User: The target is a DUF3143 domain-containing protein from Synechocystis. What chemical problem does its surface pose for a nanobody?

Target: MSLPAPETPLYNHPLPQLERWLMTLGCQQNRGDRHCWFLKQGDWDAELSLDTEELVVCYFPHQQQRKVVRSFKYSLSRQDVEAAVLEGP

Starting nanobody: QVQLQESGGGLVQAGESLRLSCAASGGTSSIKGMGWFRQAPGKEREFVASIDVRLGSTYAMDFVKGRFTISRDNSKNTLYLQMNSLKPEDTAVYYCAAKNRPGGVLKPSDYDYWGQGTQVTVSS

A model of the two together, with the target as the first chain:
Amino acid sequence: MSLPAPETPLYNHPLPQLERWLMTLGCQQNRGDRHCWFLKQGDWDAELSLDTEELVVCYFPHQQQRKVVRSFKYSLSRQDVEAAVLEGP
Amino acid sequence: QVQLQESGGGLVQAGESLRLSCAASGGTSSIKGMGWFRQAPGKEREFVASIDVRLGSTYAMDFVKGRFTISRDNSKNTLYLQMNSLKPEDTAVYYCAAKNRPGGVLKPSDYDYWGQGTQVTVSS
């Protein structure tokens, strides 16, 4: 299954395509809460939630105990959100 | 250079709301992000929330999520912080900050311009 063009807004992705996109980023879906996804990176971990009005990313930097929440409107392009999420906190 | 002017602070009772404003003027086309920090007596300045100007995405510390909402009016170069369900521990001077670079948002050193601050006092 191919994804829409990278400049396509997230709201123009049906849910299965958003889930596929998260899988291609290396995220793992939470078995107990299917709206939640987990991403591990070198300097941080993140929990991503496909909330009703926005994509919510909760970052857990490895060198500190503070959590930082970042929120993206679904009107943003997939490529912009992908780049921003992977930059980290 | 960019100038920031905060307003909207004051004395309120616990559980009440305040809306802070920060008007930006000067060379505002270079601004890449804007945010709010706060500083309580005897403590270091701490990050509260910020917004990316291009994307409109927001960052917030976990302790204010659900209570504080950051927003920006692009046409007026004005940053807002809606603070609901205020608690005495929210008492602090709140500072508006702006950055002309991409990158980190959490540290005061990430920001290039600062307002004078506005006092928020929450009594129990």

Model: The site mixes an exposed strand, hydrophobic side chains and charges, so a binder has to cover greasy surface without stranding polar groups. The structures and outcomes here are all computed, not measured. Numbering runs sequentially along each chain, with no antibody scheme.

At the start, the binder's Thr58, Ala60 and Asp62 form backbone hydrogen bonds with the target's Ser71, Val69 and Lys67, while CDR2 side chains reach across the strand toward a helix. Each mutant is built on the reference, the best design so far, and compared with it.

User: Assume R54N/Y59Q is introduced. Is binding predicted to drop?

Model: Yes, it's predicted to drop sharply. In CDR2, Arg54 forms a salt bridge with the target's Asp80, and Tyr59 lies against Val68 and Arg70, hydrogen-bonding to the latter. The amides offer neither charge nor ring, and no reliable complex emerges. Either replacement could be responsible.

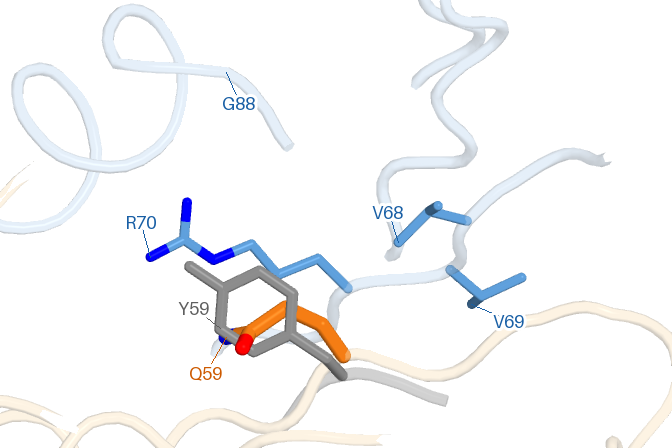
Y59Q near the target's Val68 and Arg70, with the old side chain gray, the new one orange and target residues blue. Dashes in these pictures mark polar contacts in a single prediction; the text counts only contacts that most of the models share.

User: With Y59V/L106K, how would the binder fare?

Model: Likely far worse than the reference. Tyr59 and the CDR3 residue Leu106 both touch the target's Val68. Valine shortens one side chain and lysine brings charge to the other, perhaps spoiling that hydrophobic contact, and the binder's placement becomes uncertain.

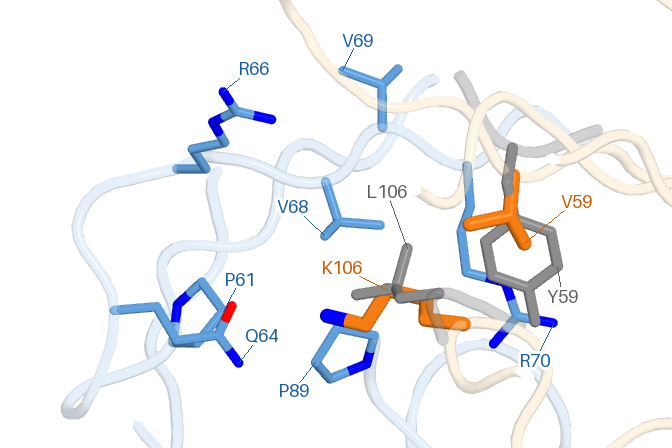
Y59V/L106K with the target's Arg66, Val68 and Arg70.

User: Does Y59F/L106V improve complementarity?

Model: No, predicted binding is about unchanged, so the reference stays. Phe59 keeps the ring against the target's Val68 and Arg70 but gives up the hydrogen bond, and Val106 only grazes Arg66 and Val68. This suggests the hydroxyl is dispensable and a smaller nonpolar residue at 106 is tolerable.

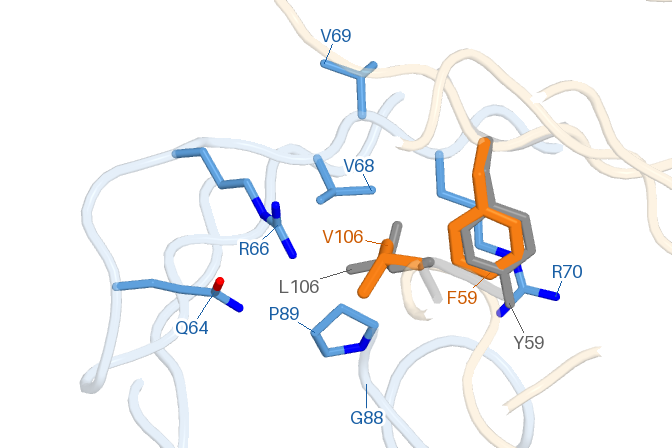
Y59F/L106V beside the target's Arg66, Val68 and Arg70.

User: Is the effect of L106E on affinity positive, negative or null?

Model: Negative, by prediction. Leucine covers the target's Val68, whereas glutamate leaves the binder without a dependable pose. A carboxylate probably gains too little beside valine to pay for shedding water.

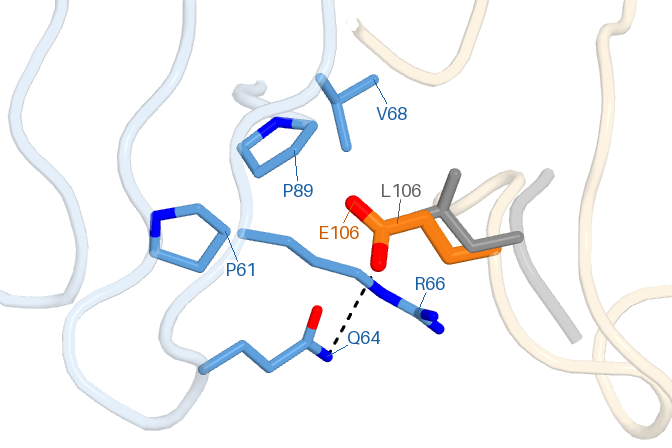
L106E near the target's Arg66, Val68 and Pro89.

User: Is S57N/L106T likely to harm binding?

Model: Yes, likely very harmful. Ser57 in CDR2 hydrogen-bonds to the target's Arg70 and touches Phe72, while Leu106 meets Val68. The mutant has no convincing docked arrangement. Both newcomers may be too polar for those hydrophobic neighbors, though their effects can't be separated.

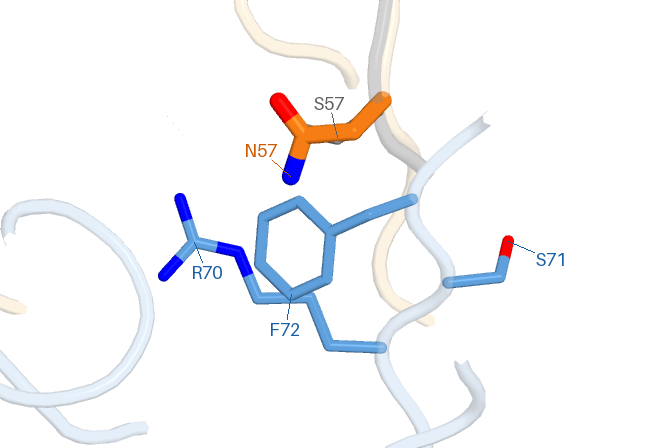
S57N with the target's Arg70, Ser71 and Phe72.

User: Assume D52W is introduced. Is binding expected to fall?

Model: Yes, it's expected to fall steeply. Asp52 in CDR2 only brushes the target's Arg70, yet with tryptophan the complex can't be placed reliably. The indole may crowd the loop, or the negative charge near Arg70 may matter more than so light a contact suggests.

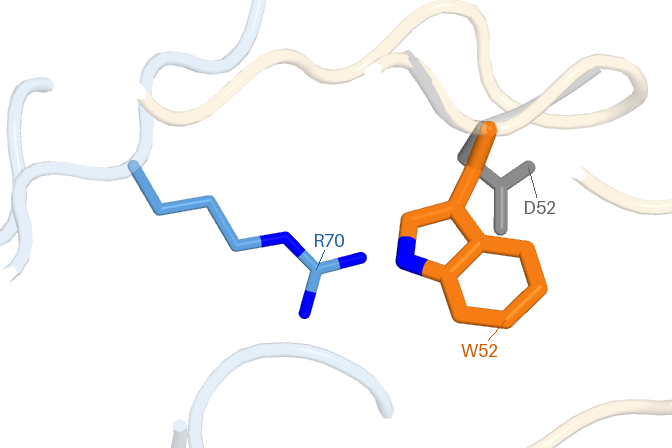
D52W overlaid on the earlier design's pose, near the target's Arg70.

User: How would a binder carrying R54L/S57L compare?

Model: Likely far worse than the reference. Leucines can make neither Arg54's salt bridge to the target's Asp80 nor Ser57's hydrogen bond to Arg70, and no trustworthy pose results. The extra hydrophobic surface apparently doesn't compensate.

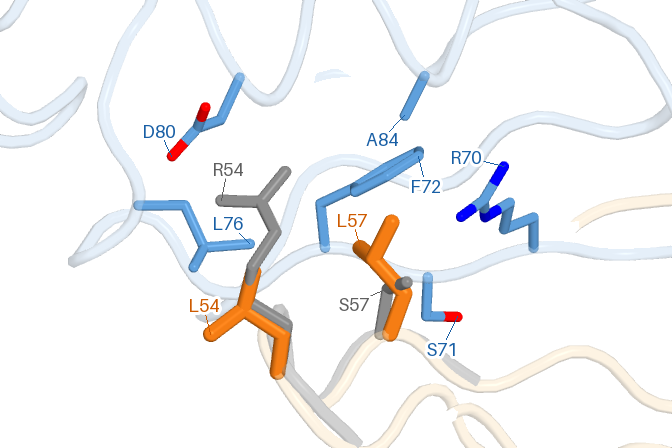
R54L/S57L overlaid on the earlier pose, with the target's Arg70, Phe72 and Asp80.

User: Does K99R/G104S improve the fit to the target?

Model: Yes, predicted binding improves, and this becomes the reference. Neither CDR3 position touches the target consistently before or after, and Tyr59 even loses its contact with Val68. The contacts don't explain the gain, though a change in the loop's preferred shape might.

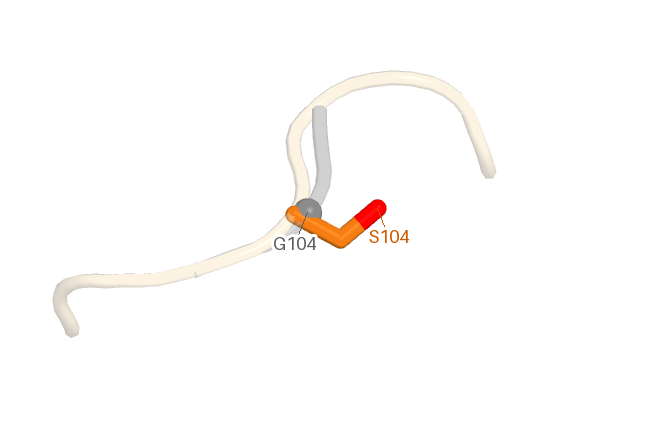
G104S, with no target residue close enough to draw.

User: Which way does L55G/S57N move affinity, if at all?

Model: The predicted effect is strongly negative. Leu55 in CDR2 rests against the target's Leu76 and Asp80. Glycine removes that side chain and may loosen the loop, while asparagine alters the residue facing Arg70 and Phe72. No well-defined complex remains.

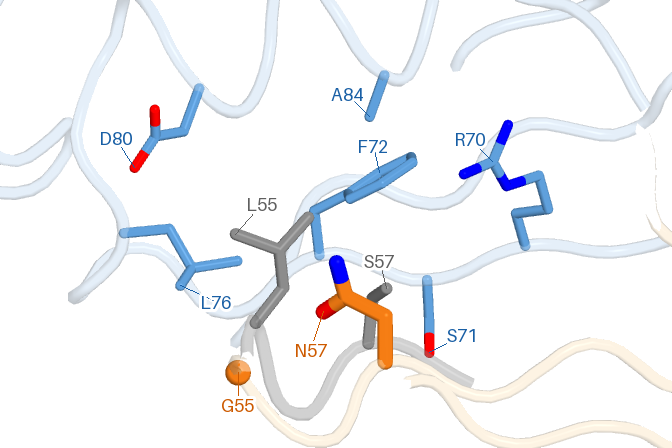
L55G/S57N with the target's Arg70, Phe72, Leu76 and Asp80.

User: Is L55F/S57N likely to be harmful?

Model: Yes, likely severely so, again without a credible pose. Phenylalanine keeps position 55 hydrophobic but may fit poorly by the target's Leu76 and Asp80. However, S57N is shared with two earlier setbacks, so asparagine could account for this one by itself.

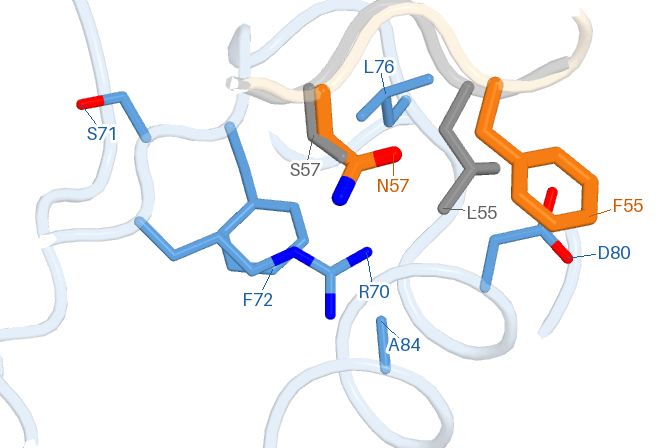
L55F/S57N overlaid on the earlier pose, near the target's Phe72, Leu76 and Asp80.

User: Suppose L55R/T58I is introduced. Is binding predicted to drop?

Model: Yes, it's predicted to drop a long way, and the docking becomes unreliable. Arginine could in principle pair with the target's Asp80, but it sacrifices leucine's nonpolar fit against Leu76. Thr58 bonds to Ser71 through its backbone, which isoleucine retains, so any harm there would presumably be indirect.

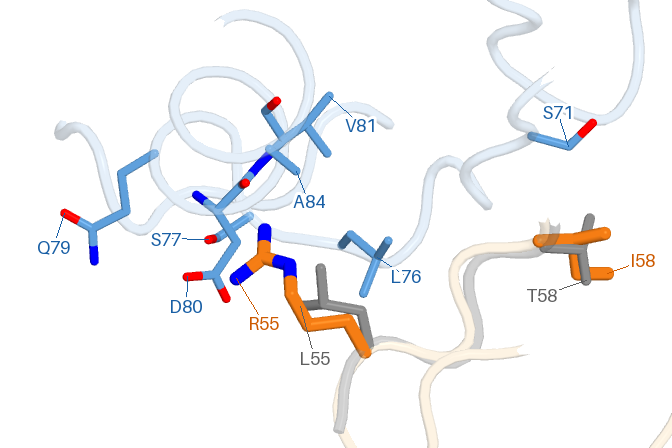
L55R/T58I overlaid on the earlier pose, with the target's Ser71, Leu76 and Asp80.

User: Were the binder to carry R54N/L55I, how would it fare?

Model: Likely far worse than the reference. Asn54 has no lasting contact in place of the bridge to the target's Asp80, and Ile55 meets Phe72 instead of Leu76 and Asp80. The binder's Asp52 gains a salt bridge with Arg70, and Tyr59 regains Val68, but these seem a poor exchange for the hold on the helix.

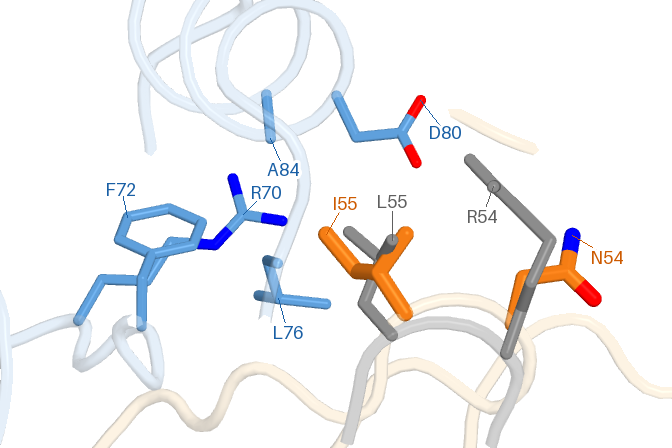
L55I/R54N with the target's Phe72, Leu76 and Asp80.

User: Does L106W improve complementarity?

Model: No, modelled binding worsens greatly. In the current reference, Leu106 touches the target's Val68 and Pro89. Tryptophan keeps Pro89 but trades Val68 for Gln64, and although Tyr59 returns to Val68, the indole appears too large to sit where leucine does.

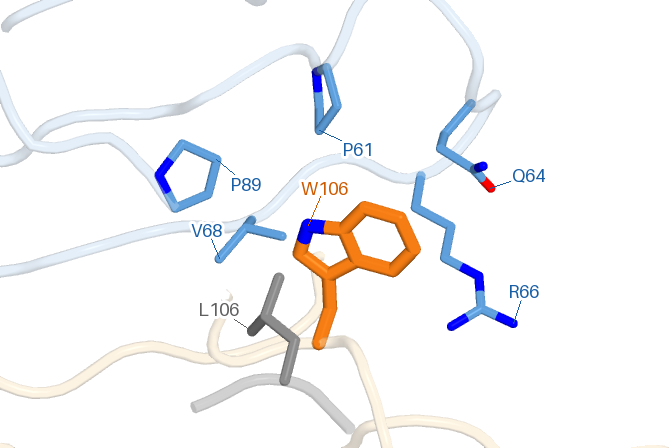
L106W among the target's Gln64, Val68 and Pro89.

User: Is the effect of V105P positive, negative or null?

Model: Positive, as computed, and the mutant becomes the reference. Neither valine nor proline at this CDR3 position makes a persistent target contact, so the interface offers no direct explanation. Proline restricts the backbone and may steady the loop next to Leu106.

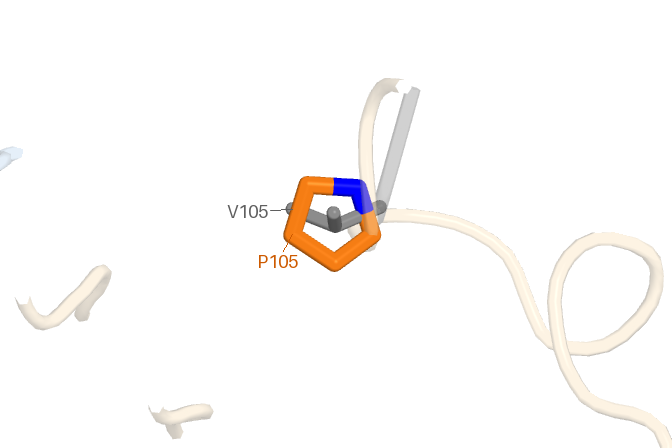
V105P, with no target residue near enough to be shown.

User: Is S57F/Y59V likely to hurt binding?

Model: No, it's likely highly beneficial, and it becomes the reference. Ser57 and Tyr59 both give up hydrogen bonds to the target's Arg70. Phe57 instead lies against Arg70, Phe72 and the helix residue Ala84, while Val59 stays in touch with Arg70. The ring plausibly fills space between strand and helix, though neither replacement is tested alone. Y59V also appears in the unfavorable pairing with L106K, so its context seems to matter.

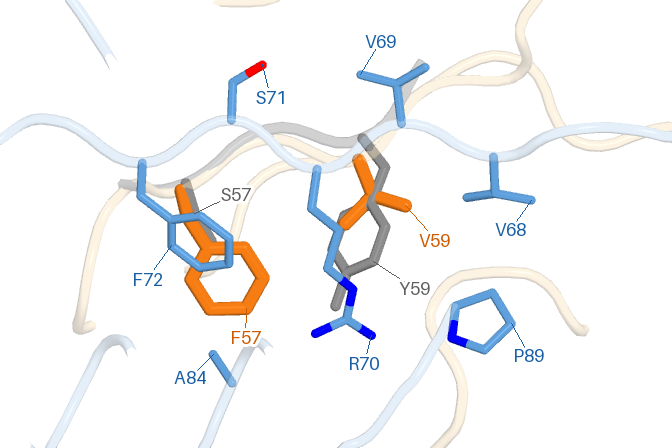
S57F/Y59V with the target's Arg70, Phe72 and Ala84.

User: Assume L55I/V59L is introduced. Is binding predicted to fall?

Model: Yes, it's predicted to fall heavily, with no secure pose. Isoleucine branches closer to the backbone than Leu55, which may spoil the fit against the target's Leu76 and Asp80, and leucine adds bulk where Val59 meets Arg70. Both are conservative replacements, so shape seems to matter, though the loss can't be assigned to either.

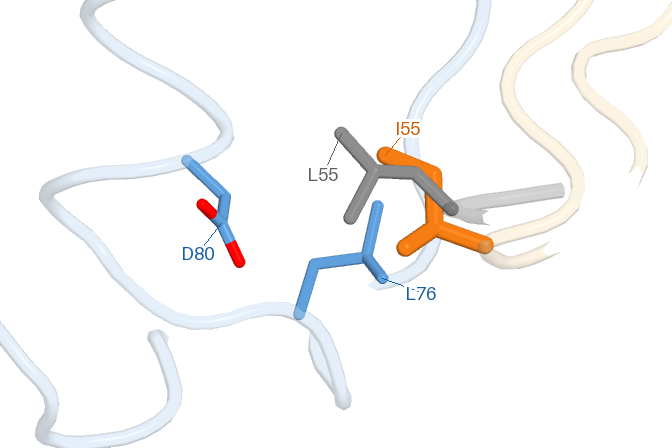
L55I overlaid on the earlier pose, beside the target's Leu76 and Asp80.

User: Which design comes out best overall, and what does this target want from a binder?

Model: The best carries S57F/Y59V/K99R/G104S/V105P. It is predicted to bind far better than the start, with a confidently modelled interface.

Final nanobody: QVQLQESGGGLVQAGESLRLSCAASGGTSSIKGMGWFRQAPGKEREFVASIDVRLGFTVAMDFVKGRFTISRDNSKNTLYLQMNSLKPEDTAVYYCAARNRPGSPLKPSDYDYWGQGTQVTVSS

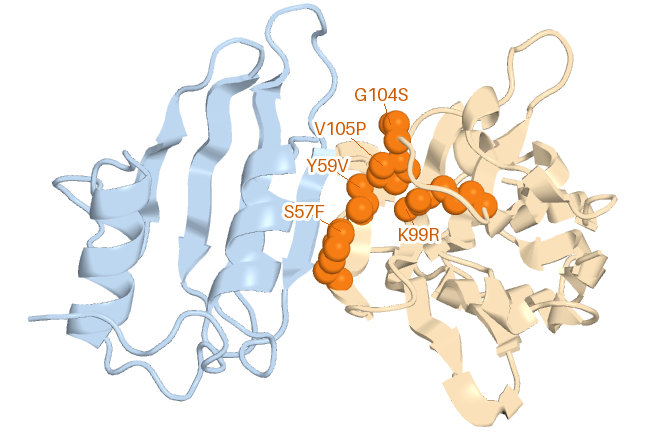
The final complex, with the target pale blue, the binder pale orange and the side chains that differ from the start as orange spheres.

The predictions favor keeping the backbone pairing of the binder's Thr58, Ala60 and Asp62 with the target's Ser71, Val69 and Lys67. Beside it, the framework's Met61 touches the target's Arg66 and Glu46 forms a salt bridge with it, though neither binder position is varied.

In CDR2, they favor arginine at 54 for the target's Asp80, leucine at 55 for Leu76 and Asp80, and phenylalanine at 57 with valine at 59 to cover Arg70, Phe72 and Ala84. In CDR3, they favor a medium-sized nonpolar residue at 106 against Val68, plus Pro105 and the Arg99/Ser104 pair, which seem to help indirectly.

They disfavor tryptophan at 52 and glutamate or tryptophan at 106. On the weaker evidence of paired replacements, they also argue against losing Arg54, replacing Leu55, and putting asparagine at 57 or lysine or threonine at 106.